Side-chain replacements in a minibinder against a Zymobacter STAS domain protein

The target was an anti-sigma-factor antagonist (STAS) domain protein from Zymobacter.

Target sequence: MNAQATMEQGRVTMDAGRQVLSLQGPVSFDTAALLADEGCRLLKQVAPETAVSIDARGVQHSSSATLTVVLEWWRALNARQLRLKDVLLPEQMRPLVALSGLNRILPER

Starting binder sequence: SSSSSSKKKKAFLKLVKRLLRSYRKQAKKSEDPEIKAQPDKIEKVLEALDKGRSEEALKAAIAVLIAYAALQ

Modelled complex:
Amino acid sequence: MNAQATMEQGRVTMDAGRQVLSLQGPVSFDTAALLADEGCRLLKQVAPETAVSIDARGVQHSSSATLTVVLEWWRALNARQLRLKDVLLPEQMRPLVALSGLNRILPER
Amino acid sequence: SSSSSSKKKKAFLKLVKRLLRSYRKQAKKSEDPEIKAQPDKIEKVLEALDKGRSEEALKAAIAVLIAYAALQ
Repeated sequence: MNAQATMEQGRVTMDAGRQVLSLQGPVSFDTAALLADEGCRLLKQVAPETAVSIDARGVQHSSSATLTVVLEWWRALNARQLRLKDVLLPEQMRPLVALSGLNRILPER
Repeated sequence: SSSSSSKKKKAFLKLVKRLLRSYRKQAKKSEDPEIKAQPDKIEKVLEALDKGRSEEALKAAIAVLIAYAALQ
């Protein structure tokens, strides 16, 4: 539990042991494409047929830019013959999800 | 400086358009009437983005992307 940094630059990490691609920190229209590309590069190192989870619960001040990153990672998973296991989104994105009916990629519970 | 903010917004717009075009291609193959109606919506959003890069058009485009993903 390292609580040293808040409000840092957005970052993307891949936990290959747990097969989790994580998005943390601020995400904006100015950074979304770069963050999306970084996750896509990390996915290239994952073996085909692997089930990968996307975890965006660490995103600060979430916006629709965050959803575009998640959608691009989902597209990249399919293009690389990977499977989407779970998508975890921050609570503040719930109105956008409810409005769009994006329930099929969120955890049921 | 080198207008890095403008370049980043162009990159985001490209990302959104790429997703829209990918979804349009998928939707044309579907037999579900609700999904088959989506390519016309996607075309209108792409046209709006091409005419101007207003935040309103971009928000509408993202909403269409999210709604289409949920229909699959």

No binding measurements enter this account, and every structure and outcome in it was computed.

In the first trial, the binder with S5K/D40P was predicted to outbind the starting design. Position 5, in the binder's first helix, only grazed target D30 as either serine or lysine, and position 40, in the second helix, had no steady contact before or after. Binder L15 picked up target T68 while binder I62 let go of it. A lysine near an aspartate is electrostatically reasonable, and proline can stiffen a backbone, but the contacts did not explain the gain and neither replacement was tested alone. This variant became the template, the design on which further trials were built.

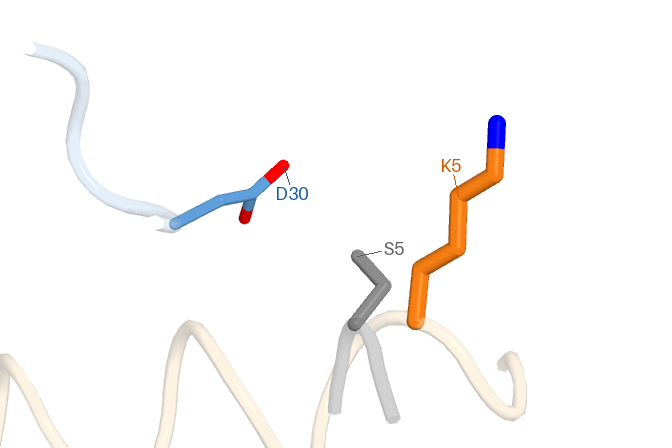
Binder replacement S5K beside target D30, with the old side chain gray, the new one orange and target residues blue. Dashes in these pictures mark polar contacts in a single prediction; the description keeps to bonds found in a majority of the models.

With E55R assessed next, the binder was predicted to perform like the template. Neither glutamate nor arginine at this position in the third helix made steady contact with the target, which probably explains why a full charge reversal mattered so little. The template kept E55.

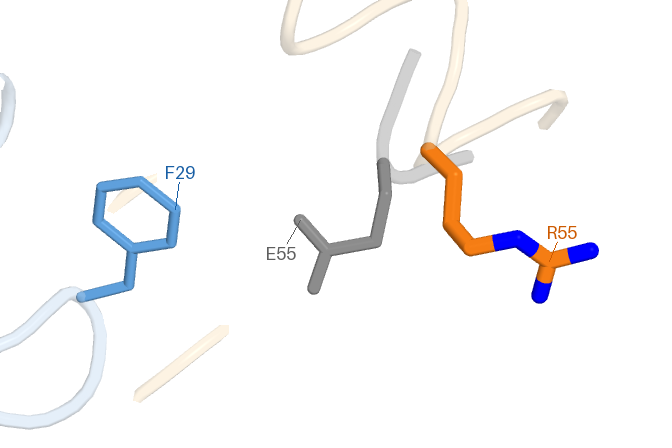
Binder replacement E55R, shown with target F29.

The Y23W/A67I change was predicted to hurt binding badly. Binder Y23, in the first helix, had only brushed target L71, and binder A67, in the third, had no steady target contact. The variant could not be placed reliably on the target, so there were no new contacts to read. Both replacements added bulk, which might have crowded the interface or the binder's own core, but their effects could not be separated. Both were dropped.

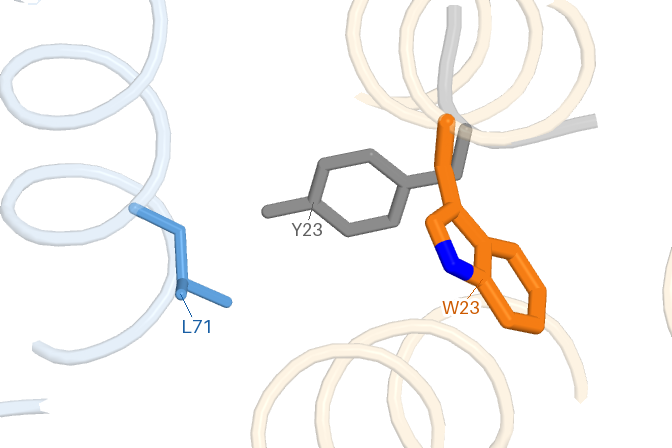
Binder replacement Y23W, shown with target L71.

Introducing A70P into the binder lowered its predicted affinity. A70, near the end of the third helix, had rested against target G101 and L102 and made a backbone hydrogen bond to target R104. Proline lost all of these and touched target I105 instead. Binder A69 also left target L71, and target T68 passed from binder L15 back to I62. Proline lacks an amide hydrogen and fits poorly late in a helix, so it plausibly distorted the backbone that had met the target here. Alanine stayed.

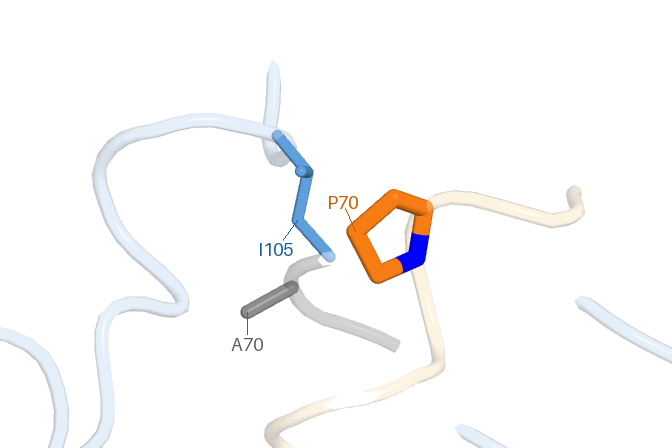
Binder replacement A70P near target I105, with the old binder laid onto the new pose.

The binder with K8G was expected to outbind the template. K8, in the first helix, had lain against target D30, whereas glycine only skimmed target F29 and D30. Binder K5 and K9, however, now both settled against D30. Removing one long side chain may have let the neighboring lysines approach the aspartate, a reminder that a replacement can act through the residues around it. G8 was carried forward.

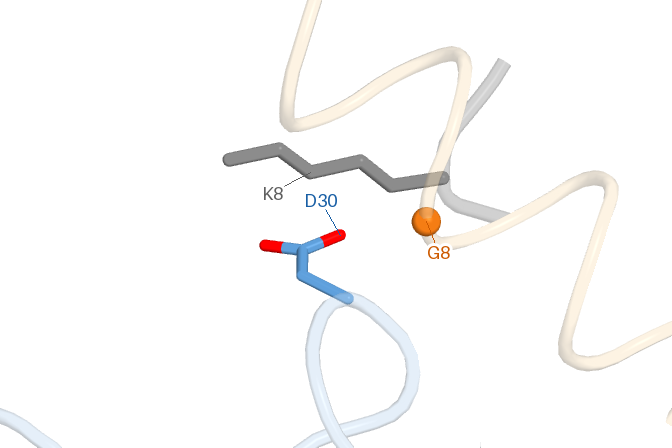
Binder replacement K8G beside target D30.

When V16F was assessed, the binder fell far short of the template in predicted binding. V16, in the first helix, had been just within reach of target T68, and with phenylalanine no trustworthy complex emerged. A light contact does not necessarily mean spare room, and the likely reading is that an aromatic ring was too large for this space. The template retained valine.

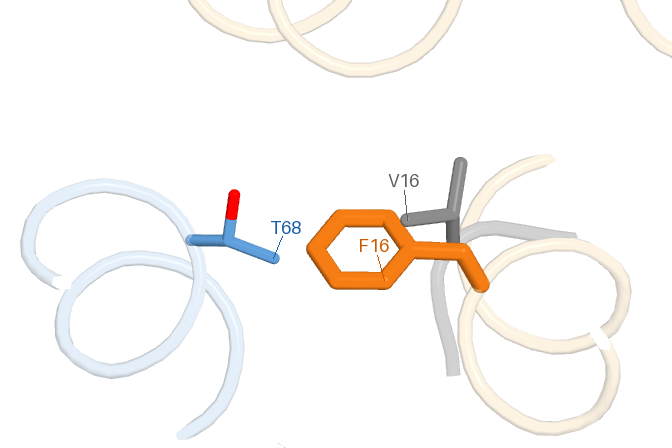
Binder replacement V16F near target T68, with the variant laid onto the template's pose.

The L19Y change was computed to hurt binding severely. L19, one helical turn further along, had leaned on target E72 and R75, whose side chains offer nonpolar stems beneath their charged tips. The tyrosine variant had no dependable bound arrangement. Its rigid ring and polar hydroxyl may have been hard to accommodate against this target helix, and it was discarded.

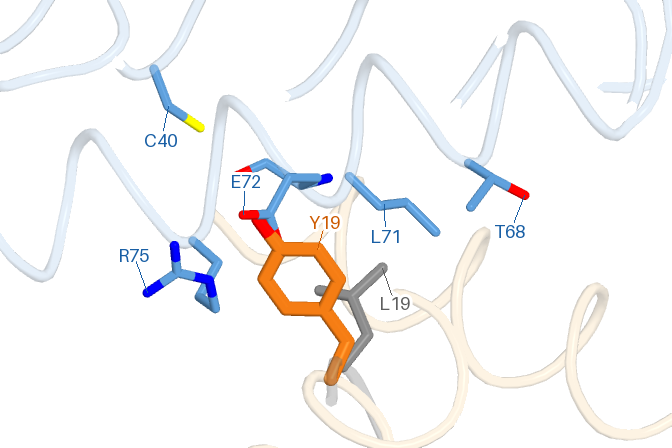
Binder replacement L19Y among target T68, L71, E72 and R75, with the variant laid onto the template's pose.

Introducing S22D left the binder's predicted affinity about where it was. Serine and aspartate alike, further along the first helix, made only glancing contact with target R75. The opposite charges might have suggested a salt bridge, but none appeared, and binder L19 lost its contacts with target E72 and R75 at no evident cost. The template was unchanged.

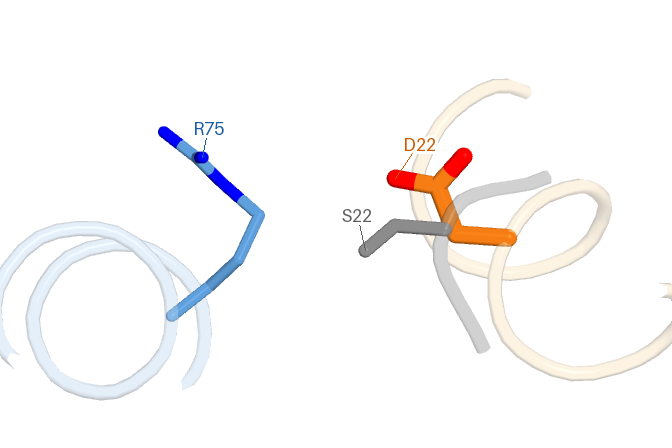
Binder replacement S22D beside target R75.

The binder with L19M was predicted to bind more tightly than the template. Where leucine had met target E72 and R75, methionine lay against T68, L71 and E72, while binder L15 gave up target T68. Methionine is nonpolar, unbranched and flexible, so it could probably follow a surface that leucine fitted less closely and that tyrosine had been too bulky or stiff to fit. M19 joined the template.

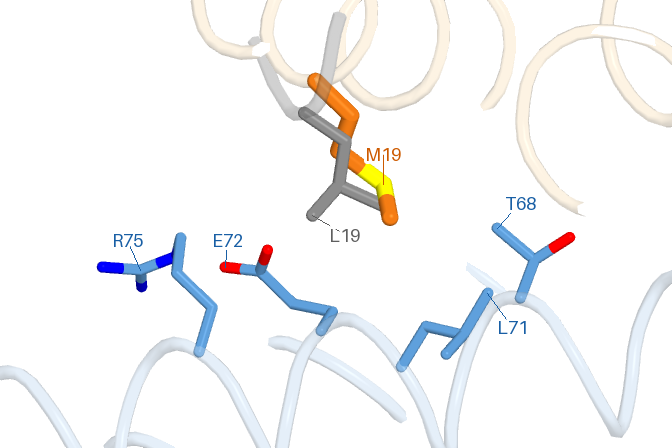
Binder replacement L19M among target T68, L71, E72 and R75.

On assessment of R18T/I66L, the modelled binder performed much like the template. Position 18, in the first helix, had no steady target contact in either model. At position 66, in the third helix, leucine kept isoleucine's contact with target L67 but exchanged target L102 for S100. Binder M19 moved from target T68 toward R75, which also gained a hydrogen bond from binder S22 and a contact with binder Y23. A similarly sized hydrophobic residue seemed acceptable at 66, although the two replacements could have offset each other. Neither was kept.

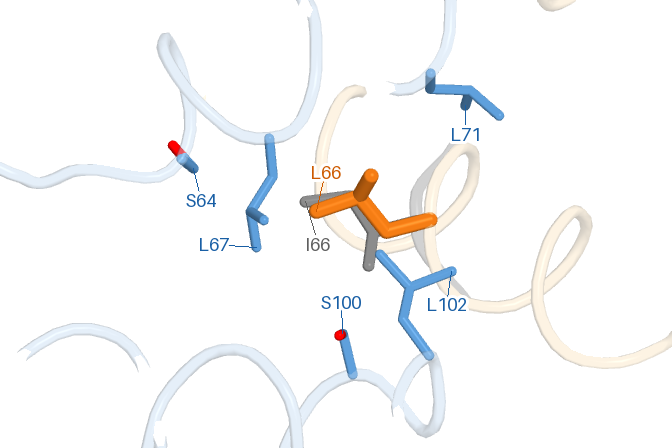
Binder replacement I66L, shown with target S64, L67, L71, S100 and L102.

The S6E/K59E change was predicted to help binding. Position 6, in the first helix, stayed clear of the target. At position 59, in the third helix, glutamate preserved lysine's contact with target F29 and added a hydrogen bond to target S64. Glutamate suits such a site because its methylene groups can rest on a ring while its carboxylate accepts a bond from a serine. That bond was the most visible explanation, but S6E may also have contributed. Both entered the template.

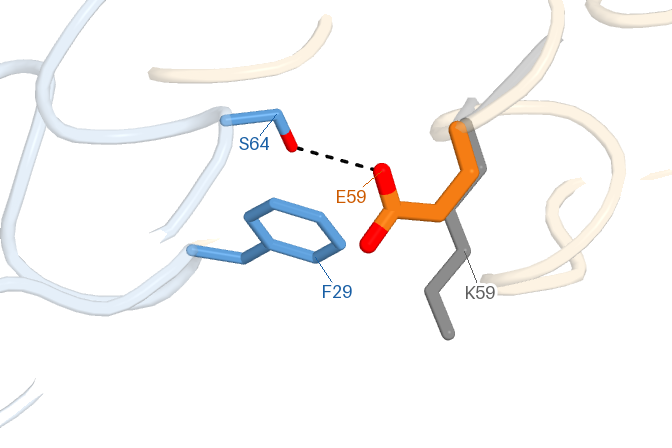
Binder replacement K59E, shown with target F29 and S64.

Introducing R18I/L58N sharply lowered the predicted affinity. In the current template, binder R18 formed a salt bridge with target E72, despite lying near the like charge of target R75, and binder L58, in the third helix, lay against target F29. No credible complex was obtained for the variant. Isoleucine could not make the salt bridge, and asparagine was a polar substitute at a hydrophobic contact. Since R18 had been removed earlier without an apparent penalty, L58N was the stronger suspect, though that earlier template had lacked the bridge and neither replacement was isolated. Both were set aside.

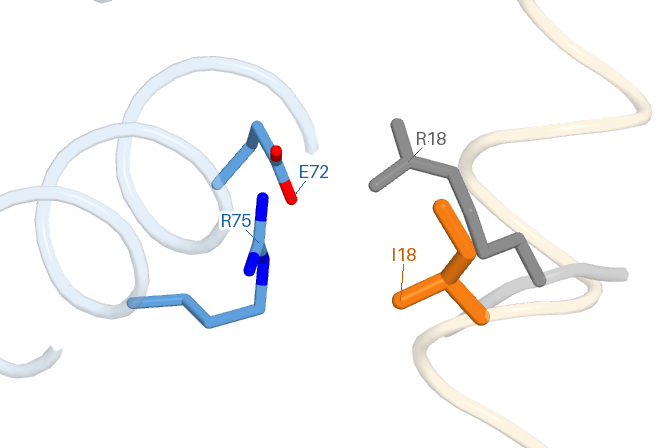
Binder replacement R18I near target E72 and R75.

The binder with F12E/A70K was predicted to underperform the template by a wide margin. F12, in the first helix, had nestled among target F29, A32, A65 and T68, while binder A70 had held its place at target G101, L102 and R104. The variant's position on the target was too uncertain to interpret. Glutamate would put a charge into a largely nonpolar pocket, and lysine would put a long, positive side chain near target R104. Either could have been enough, and neither was retained.

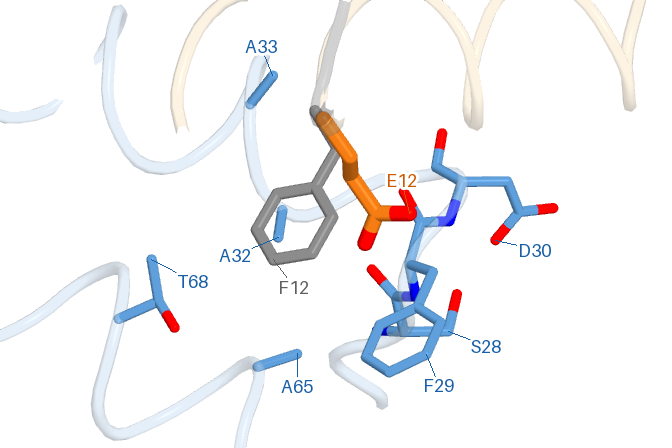
Binder replacement F12E among target F29, A32, A65 and T68, with the variant laid onto the template's pose.

K5R was assessed, and the binder's expected performance resembled the template's. Arginine lay against target D30 just as lysine had, suggesting that either long, positive side chain could serve there. K5 remained.

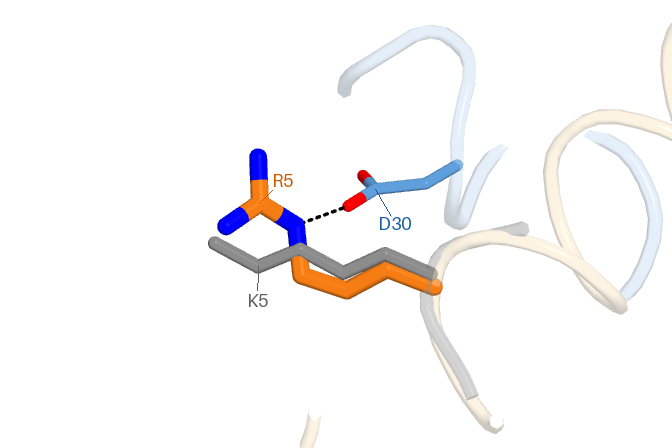
Binder replacement K5R beside target D30.

The V45A change was neutral for predicted binding. Neither residue, in the binder's second helix, had steady contact with the target. Binder F12 lost its contact with target A65, but the smaller side chain at 45 appeared to be tolerated. The template kept valine.

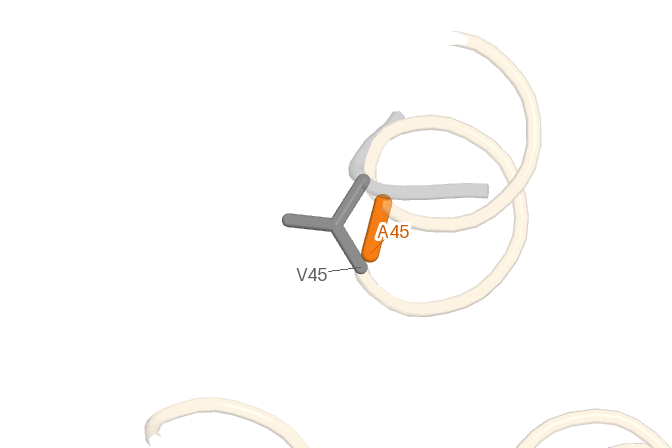
Binder replacement V45A, with no target residue close enough to be drawn.

Introducing E59V/I66V reduced the binder's computed affinity. Binder V59 still touched target F29 but could not hydrogen-bond to target S64. Binder V66 reached target L67 and L102 as isoleucine had, though with one carbon fewer. The lost bond fitted the earlier gain with E59, but looser packing at 66, or valine's modest helix propensity, could also have mattered. Neither replacement was adopted.

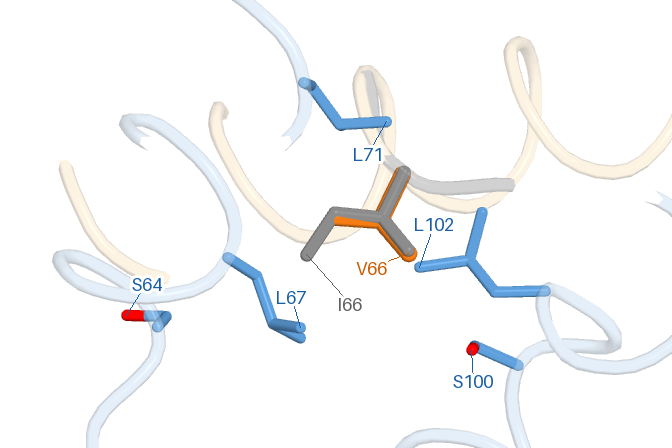
Binder replacement I66V, shown with target S64, L67, L71, S100 and L102.

The best design overall therefore carried S5K/S6E/K8G/L19M/D40P/K59E. It was predicted to bind far better than the starting design, with a confidently modelled interface.

Final binder sequence: SSSSKEKGKKAFLKLVKRMLRSYRKQAKKSEDPEIKAQPPKIEKVLEALDKGRSEEALEAAIAVLIAYAALQ

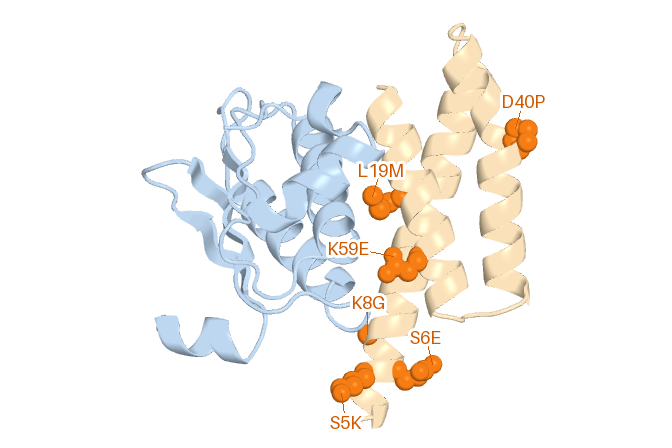
The whole final complex, with the target pale blue, the binder pale orange and side chains that differ from the start as orange spheres.

For this target, the predictions favored a largely nonpolar interface carried by the binder's first and third helices. The preferred design had aromatic F12 in the pocket around target F29, A32, A65 and T68, and flexible M19 along target T68, L71 and E72, with binder L15 alongside. Hydrophobic L58 and I62 covered target F29, isoleucine or perhaps leucine at 66 met target L67, and small A69 and A70 sat against target L71 and the G101 to R104 stretch, respectively. Around these, the models favored positive side chains at binder positions 5 and 9 near target D30, glycine at 8, and a hydrogen-bond acceptor at 59 for target S64. The salt bridge from binder R18 to target E72 came and went, so its value was less certain.

The predictions argued against aromatic bulk at binder positions 16 and 19 and against proline at 70. On the weaker evidence of paired replacements, they also discouraged added bulk at 23 and 67, charge at 12 and 70, a polar residue at 58 together with isoleucine at 18, and valines at 59 and 66.